# Shaping a small binder for a STAS domain

The starting design is a 75-residue minibinder that lays its first strand along a strand of its target, a STAS domain-containing protein from Luteimicrobium, and rests two helices on the surface nearby.

Target: MHEQNNRTDPAGEPDGASVDVADELVGASIDEVSGVERDPGDVGVIVGSQRVRIVLAGEIDIDLEHDLRDAIGDAEDTGLPIEIDAHHVTFIDSSGVSFLAELASRANPPVRVLRAPPSMRFLLTVTRLDELVELVDVDPGLD

Starting design: SPFSILEILKYLNLFIEADEDDNVVIYERDKDGKIKIYLEANLKKEDKEDVKKRIYSTVKDFLKKNPGEIKKKKQ

Backbone model:
Amino acid sequence: MHEQNNRTDPAGEPDGASVDVADELVGASIDEVSGVERDPGDVGVIVGSQRVRIVLAGEIDIDLEHDLRDAIGDAEDTGLPIEIDAHHVTFIDSSGVSFLAELASRANPPVRVLRAPPSMRFLLTVTRLDELVELVDVDPGLD
Amino acid sequence: SPFSILEILKYLNLFIEADEDDNVVIYERDKDGKIKIYLEANLKKEDKEDVKKRIYSTVKDFLKKNPGEIKKKKQ
């Protein structure tokens, strides 16, 4: 019964609402996803013959540190060019960007970041990580 | 250095975040968990270059008003 107010009211107000609600909104929105615990970030690695792909999903922040560092290490160990598929990222903060910046500073050739959502792309531009990576906006179905 | 704003944010204990609804926020979280917002913008409602300028201006103003926070930055 009390679980409902986590999802309905705070999510409906962020368009113009006070940031005092932001702390509750973050917790409420994440916790409300039934079957998916707090909509946490997720990271996977797909090793191809020519490239390795790090797949990001959900919320990319400090809570993903361990899994993201492990994935980055696995990708680097292949010795292949690295791509980051960001199509399913729903949230990223400066902590998340910092982990990507660490990878980007070491990568040779430069990392390609695929299909970053508009706000993520904006954040990468603001932090100037776009100068170390290649932002690719191509849909995988396009030639 | 392309990481300078990330380092400044970390030094100042400030965070910047972006979500799928195109919200961008700069905030501080104190020891008691209270959040103080210094910038809030939406990229569908505002021009991206104007938002970028606001972000840099906000960080610069914060540094100017709190010089003690960045003493190690240098002489």
């Amino acid at each position: 019964m009390h679980e409902q107010n986590n999802r309905t009211d705070p999510a409906g107000e962020p368009d113009g609402a006070s940031v005092d609600v932001a702390d509750e909104l973050v917790g409420a929105s994440i916790d409300e996803v039934s079957g998916v615990e707090r909509d946490p970030g997720d990271v996977g690695v797909i090793v191809g013959s020519q490239r390795v792909r790090i797949v990001l999903a959900g919320e990319i922040d400090i809570d993903l540190e361990h899994d993201l560092r492990d994935a980055i290490g696995d990708a680097e160990d292949t010795g292949l060019p690295i791509e980051i598929d960001a199509h399913h990222v729903t949230f990223i903060d400066s902590s998340g960007v910092s982990f990507l910046a660490e990878l980007a500073s070491r990568a040779n050739p430069p990392v390609r970041v695929l299909r970053a959502p508009p706000s993520m792309r904006f954040l990468l531009t603001v932090t100037r990580l776009d100068e170390l990576v290649e932002l690719v906006d191509v849909d995988p179905g396009l030639d | 250095s392309p990481f300078s704003i990330l380092e400044i944010l970390k030094y100042l204990n400030l965070f910047i975040e972006a979500d799928e609804d195109d919200n961008v926020v700069i905030y501080e979280r104190d020891k008691d968990g209270k959040i103080k917002i210094y910038l809030e913008a939406n990229l569908k409602k505002e021009d991206k270059e104007d938002v970028k300028k606001r972000i840099y201006s906000t960080v610069k103003d914060f540094l100017k008003k709190n010089p003690g926070e960045i003493k190690k930055k240098k002489q």

Binder residues I16, A18 and E20 form backbone hydrogen bonds with target S94, I92 and T90, while several binder side chains gather around target F122. All structures and effects here come from computation, so real binding may differ. Each mutant is built on and compared with the reference, the best design so far. Mutations always refer to the binder.

## The helices and the central strand

In I5H+L43F, the first helix loses I5, which touches target V126 and T127, and a loop loses L43, which touches target S119 and F122. What is the predicted binding outcome?

Result: A large reduction. No reliable pose emerges. A polar ring at 5 or extra bulk at 43 could be responsible.

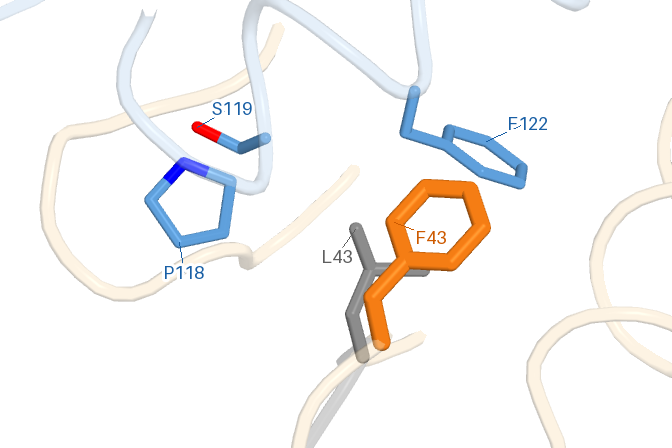
L43F overlaid on the reference pose near target P118, S119 and F122, with the old side chain gray, the new one orange and target residues blue. Here and below, any dashes link polar atoms that lie close in one sampled model; a bond that most other predictions lack is treated as absent in the text.

E17 on the first strand lies against target F91 and D93, while K36 on the third has no steady contact. Is E17Q+K36R likely to hurt the interaction?

Result: No, it should help, and this mutant becomes the reference. Q17 adds target I30, while R36 makes no steady contact. The pose shifts, with binder P2 gaining target L129 and binder I5 losing V126. Removing a negative charge beside D93 may help, though neither mutation is tested alone.

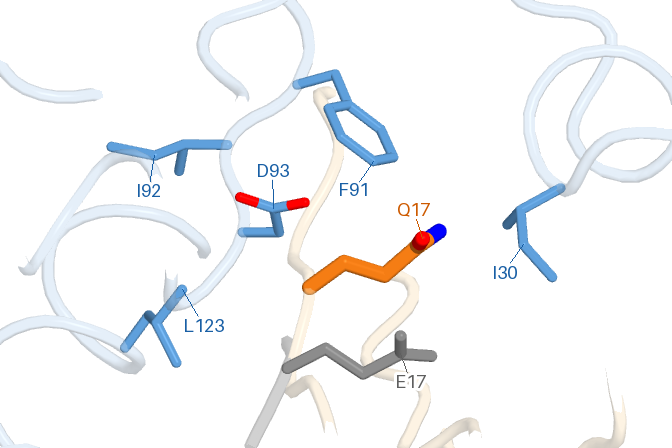
E17Q with target I30, F91, I92, D93 and L123.

Y56 on the second helix hydrogen-bonds to the backbone of target V126. What is the verdict on Y56R?

Result: Unfavourable, with weaker predicted binding. R56 finds no lasting partner and the pose moves. Flexible arginine apparently cannot replace tyrosine's well-placed hydroxyl.

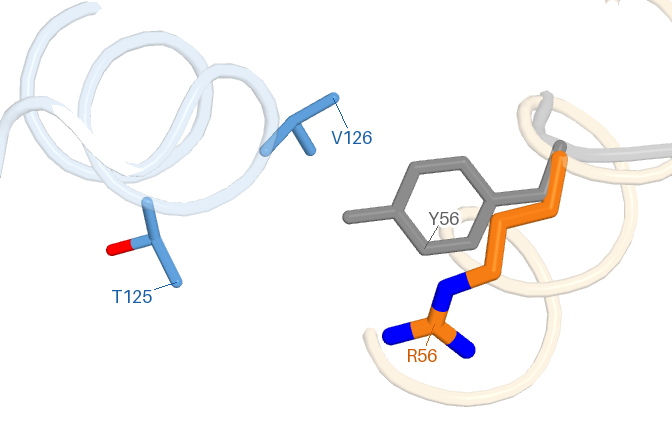
Y56R beside target T125 and V126.

Loop residue L43 rests on target S119 and F122. Is L43F alone better, worse or a tie?

Result: Worse, by prediction. F43 keeps both contacts and adds target P118, so touching more is not necessarily better; the ring may fit less comfortably. The milder loss suggests that I5H contributed to the earlier one.

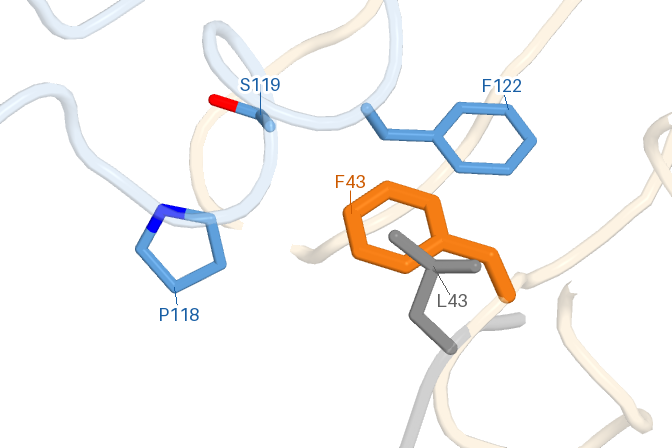
L43F with target P118, S119 and F122.

On the first helix, I5 touches target T127, and L6 touches target S94, V97 and T127. Briefly, what does I5Y+L6Q do to binding?

Result: It is predicted to impair it severely, leaving no dependable pose. Glutamine brings polarity against V97 and tyrosine adds bulk, and either could unseat the helix.

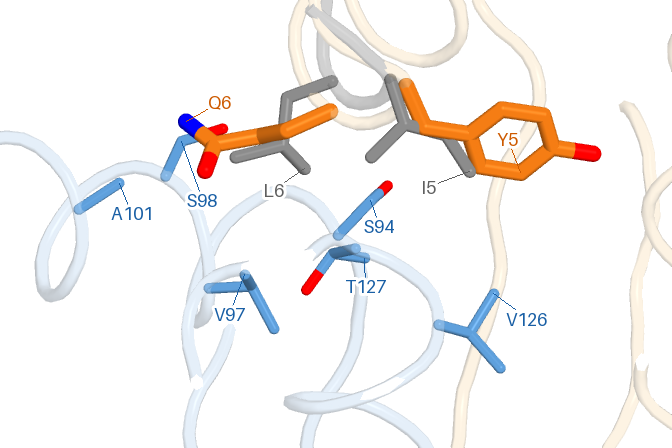
L6Q and I5Y with target S94, V97, S98, A101, V126 and T127.

A18 pairs with the backbone of target I92 and nestles against S119 and L123, while binder K65 on the second helix has no steady contact. Is A18H+K65M deleterious?

Result: Yes, strongly so in the model. H18 keeps the pairing, hydrogen-bonds to the target S119 backbone and trades L123 for F122. The pose shifts, and binder D19 and L43 both lose S119. Histidine is probably too large here, though K65M may contribute.

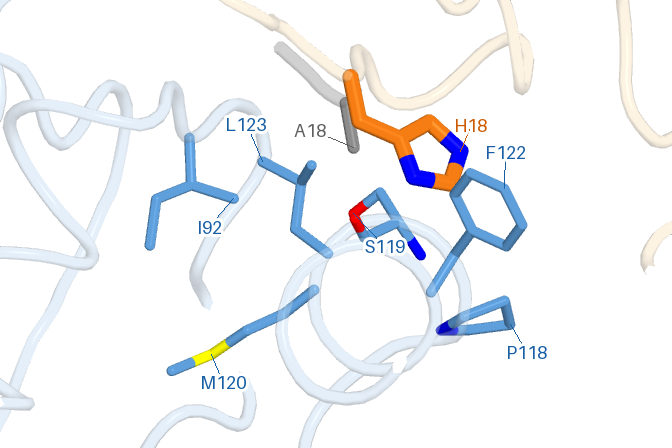
A18H among target I92, P118, S119, M120, F122 and L123.

K52 on the second helix leans on target F122. What outcome would you expect from K52R?

Result: No meaningful shift in predicted binding. R52 also leans on F122, presumably through a similar hydrocarbon stretch.

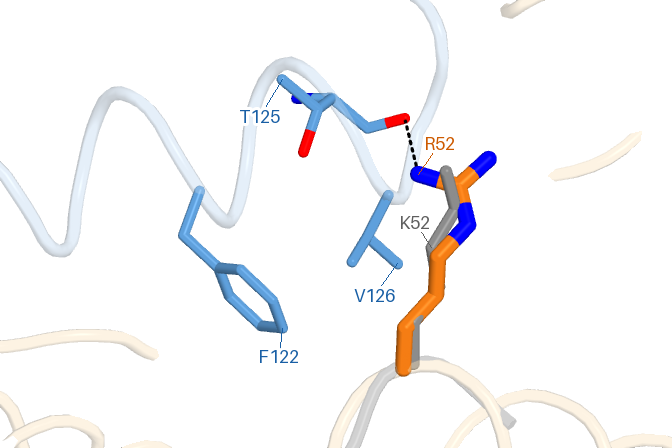
K52R near target F122, T125 and V126.

## Around the strand pairing

I5 touches target T127. Binder E20, just past the first strand, touches target T90, pairs with its backbone and sits near the like-charged target E37. Is I5A+E20L likely to hurt?

Result: Yes, it likely hurts a great deal. A5 still touches T127, L20 keeps T90 and adds target P117, and the pose shifts. These contacts do not explain the loss, which comes despite removing a charge repulsion. A5 may simply fill too little space.

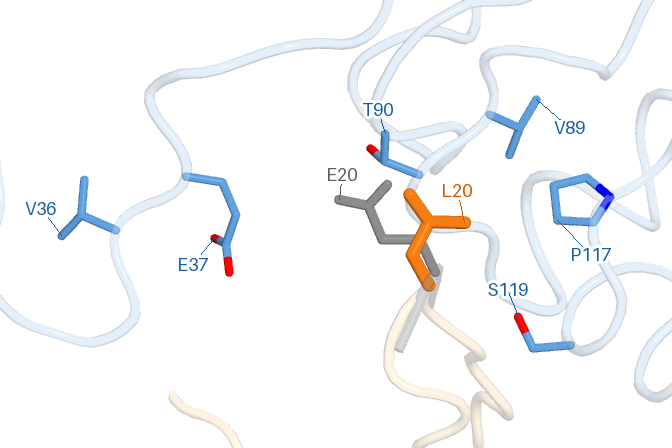
E20L with target V36, E37, V89, T90, P117 and S119.

L9 on the first helix only grazes target S94. What is the verdict on L9K?

Result: Very unfavourable, with no convincing complex predicted. So light a contact hardly accounts for this. L9 may support the binder's own core, or lie where a charge is poorly tolerated.

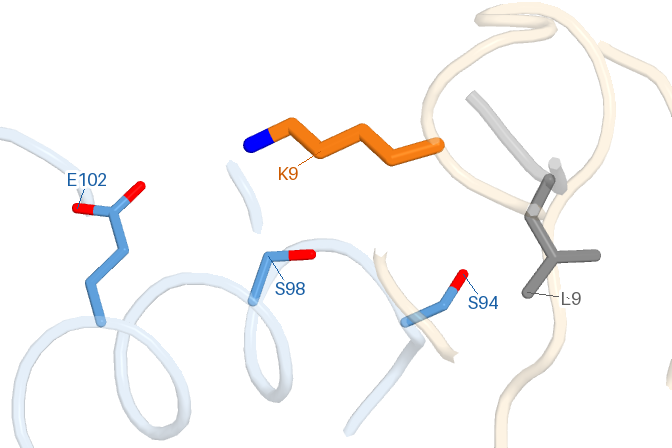
L9K overlaid on the reference pose near target S94, S98 and E102.

P2 starts the first helix against target R128, L129 and L132. Binder D19 touches target V36 and F91, and its backbone hydrogen-bonds to S119. Is P2E+D19H better, worse or a tie?

Result: Worse, according to the prediction. The pose moves and E2 loses its hold, while H19 retains its predecessor's contacts. Glutamate plausibly suits the two leucines less than proline does, but the mutations are not separated.

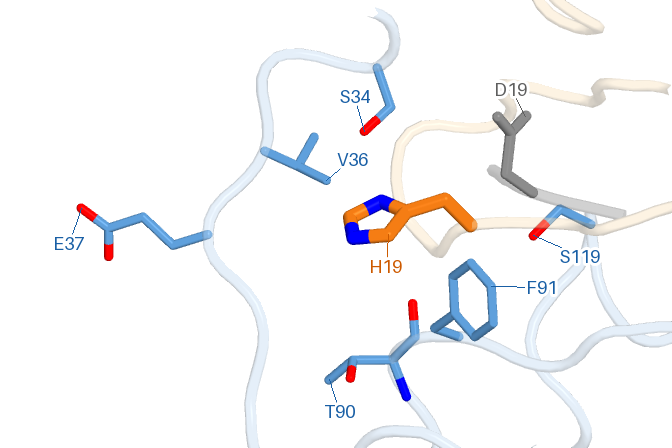
D19H with target S34, V36, E37, T90, F91 and S119.

L39 on the third strand has no steady target contact. Briefly, how does L39Y affect binding?

Result: No real effect is predicted. Y39 also stays out of contact, which probably explains the tolerance.

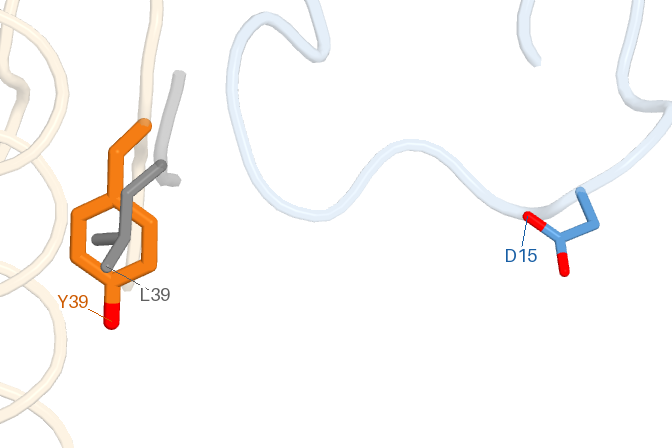
L39Y with target D15.

F15 on the first strand brushes target D93, S94 and S95. Is F15T deleterious?

Result: No, it is predicted to be advantageous, and it joins E17Q+K36R in the new reference. T15 settles against D93, the pose adjusts, and binder I16 regains packing against target S94. A small polar side chain that favours strands seems to suit this polar patch better than a large ring.

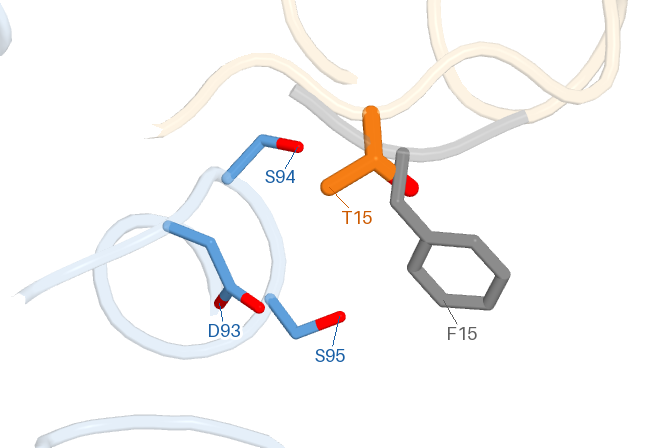
F15T beside target D93, S94 and S95.

## The second helix and the first strand

Neither L63 on the second helix nor I70 in the loop beyond steadily touches the target. What is the outcome of L63A+I70V?

Result: No meaningful change is expected. Both smaller residues remain off the interface, so there is probably little to lose.

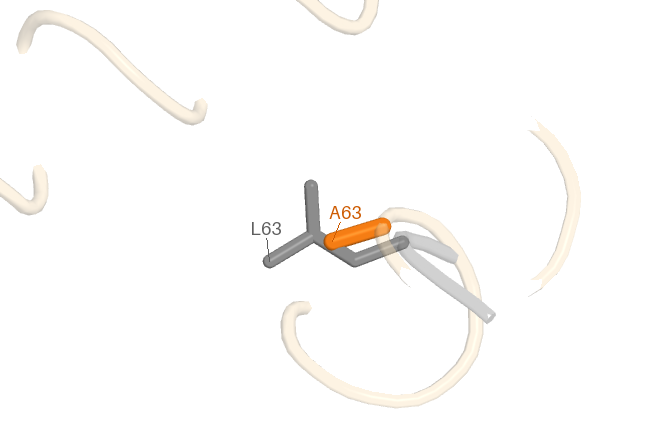
L63A, with no target residue close enough to be drawn.

I16 pairs its backbone with target S94 and packs against S94 and L123. Is I16L likely to hurt?

Result: No, the interaction probably stays the same. L16 gives up packing on S94 but keeps the hydrogen bonds and L123, which appears sufficient.

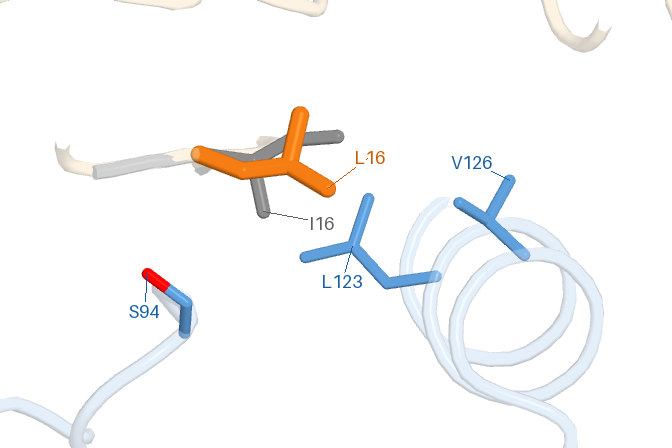
I16L with target S94, L123 and V126.

K52 rests on target F122, and Y56 hydrogen-bonds to the target V126 backbone. What is the verdict on K52A+Y56R?

Result: Unfavourable for predicted binding. A52 still touches F122, but R56 loses the hydrogen bond and sits near the positively charged target R128. Binder I5 gains R128, without rescuing the mutant. Y56R is the likely cause, since it also hurt alone.

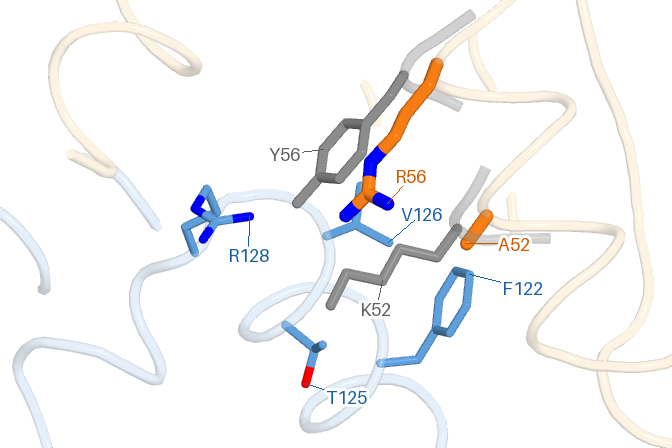
K52A and Y56R with target F122, T125, V126 and R128.

S4 on the first helix has no steady contact, while K52 touches target F122. Is S4T+K52A better, worse or a tie?

Result: A predicted tie. T4 stays out of contact and A52 keeps F122, although binder I16 loses packing on target S94. Position 52 seems to need neither length nor charge, which again implicates Y56R in the previous mutant.

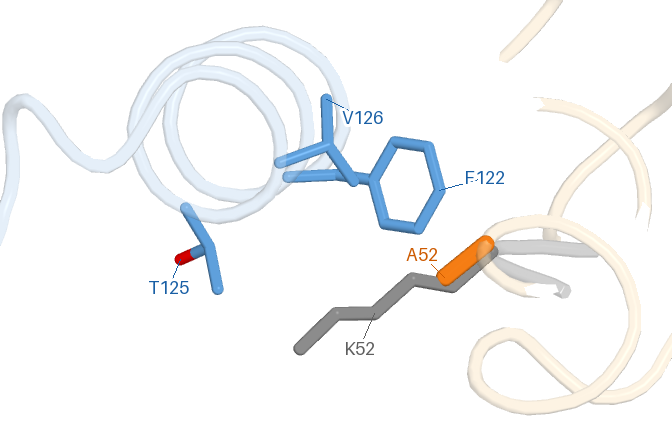
K52A near target F122, T125 and V126.

T15 touches target D93, and I16 holds target S94 and L123. Briefly, what does T15Q+I16T do to binding?

Result: It sharply impairs predicted binding, and no trustworthy pose remains. Since leucine serves at 16, threonine may be too small and polar against L123, though Q15 could share the blame.

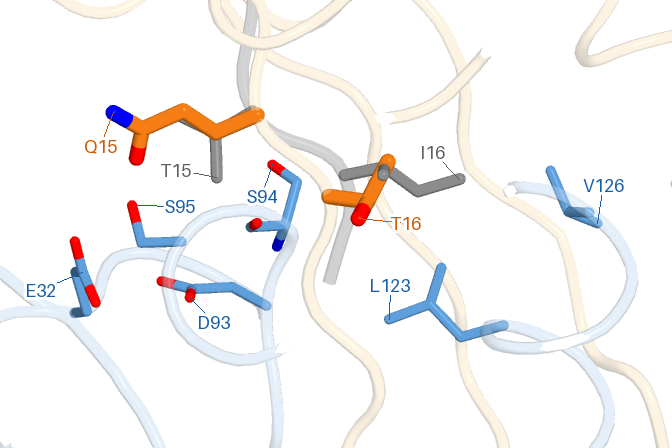
I16T and T15Q overlaid on the reference pose near target E32, D93, S94, S95, L123 and V126.

Loop residue L14 skims target S94, while I55 on the second helix sits against target F122 and V126. Is L14F+I55Y deleterious?

Result: Yes, heavily so by prediction. F14 still skims S94, but Y55 loses F122. As the pose shifts, binder L6 leaves target S94 and binder Y56 loses its hydrogen bond. Tyrosine may be too bulky at 55, although L14F is not tested separately.

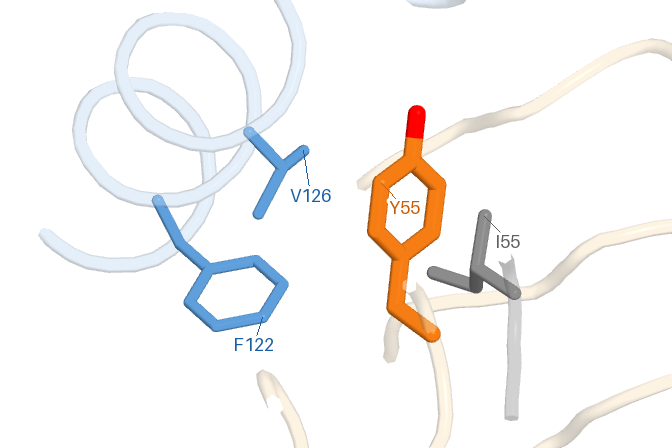
I55Y against target F122 and V126.

## What this target wants

The best design carries F15T+E17Q+K36R and has a confidently modelled interface, in which binder R36 now forms a salt bridge with target E24.

Final design: SPFSILEILKYLNLTIQADEDDNVVIYERDKDGKIRIYLEANLKKEDKEDVKKRIYSTVKDFLKKNPGEIKKKKQ

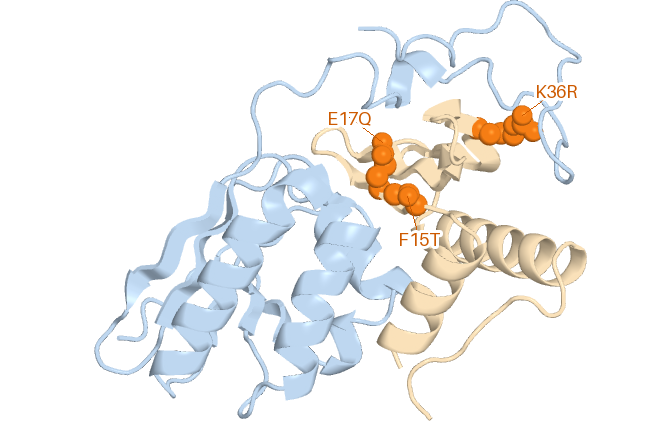
The final complex, with the target pale blue, the binder pale orange and side chains that differ from the start as orange spheres.

The predictions favour backbone pairing from binder positions 16, 18 and 20 to target S94, I92 and T90. Along that strand, they favour small polar threonine at 15, isoleucine or leucine at 16 and, less certainly, neutral glutamine at 17 and tiny alanine at 18.

Around target F122 and V126, they favour aliphatic binder residues such as V24, L43, V51 and I55, with Y56 supplying a hydrogen bond. Position 52 accepts lysine, arginine or alanine. The first helix does best keeping P2, F3, I5, L6 and L9 nonpolar.

The clearest changes to avoid are lysine at 9, phenylalanine at 43 and arginine at 56. Paired mutations also caution against rings at 18 and 55, polar residues at 2, 6 and 16, and replacing I5.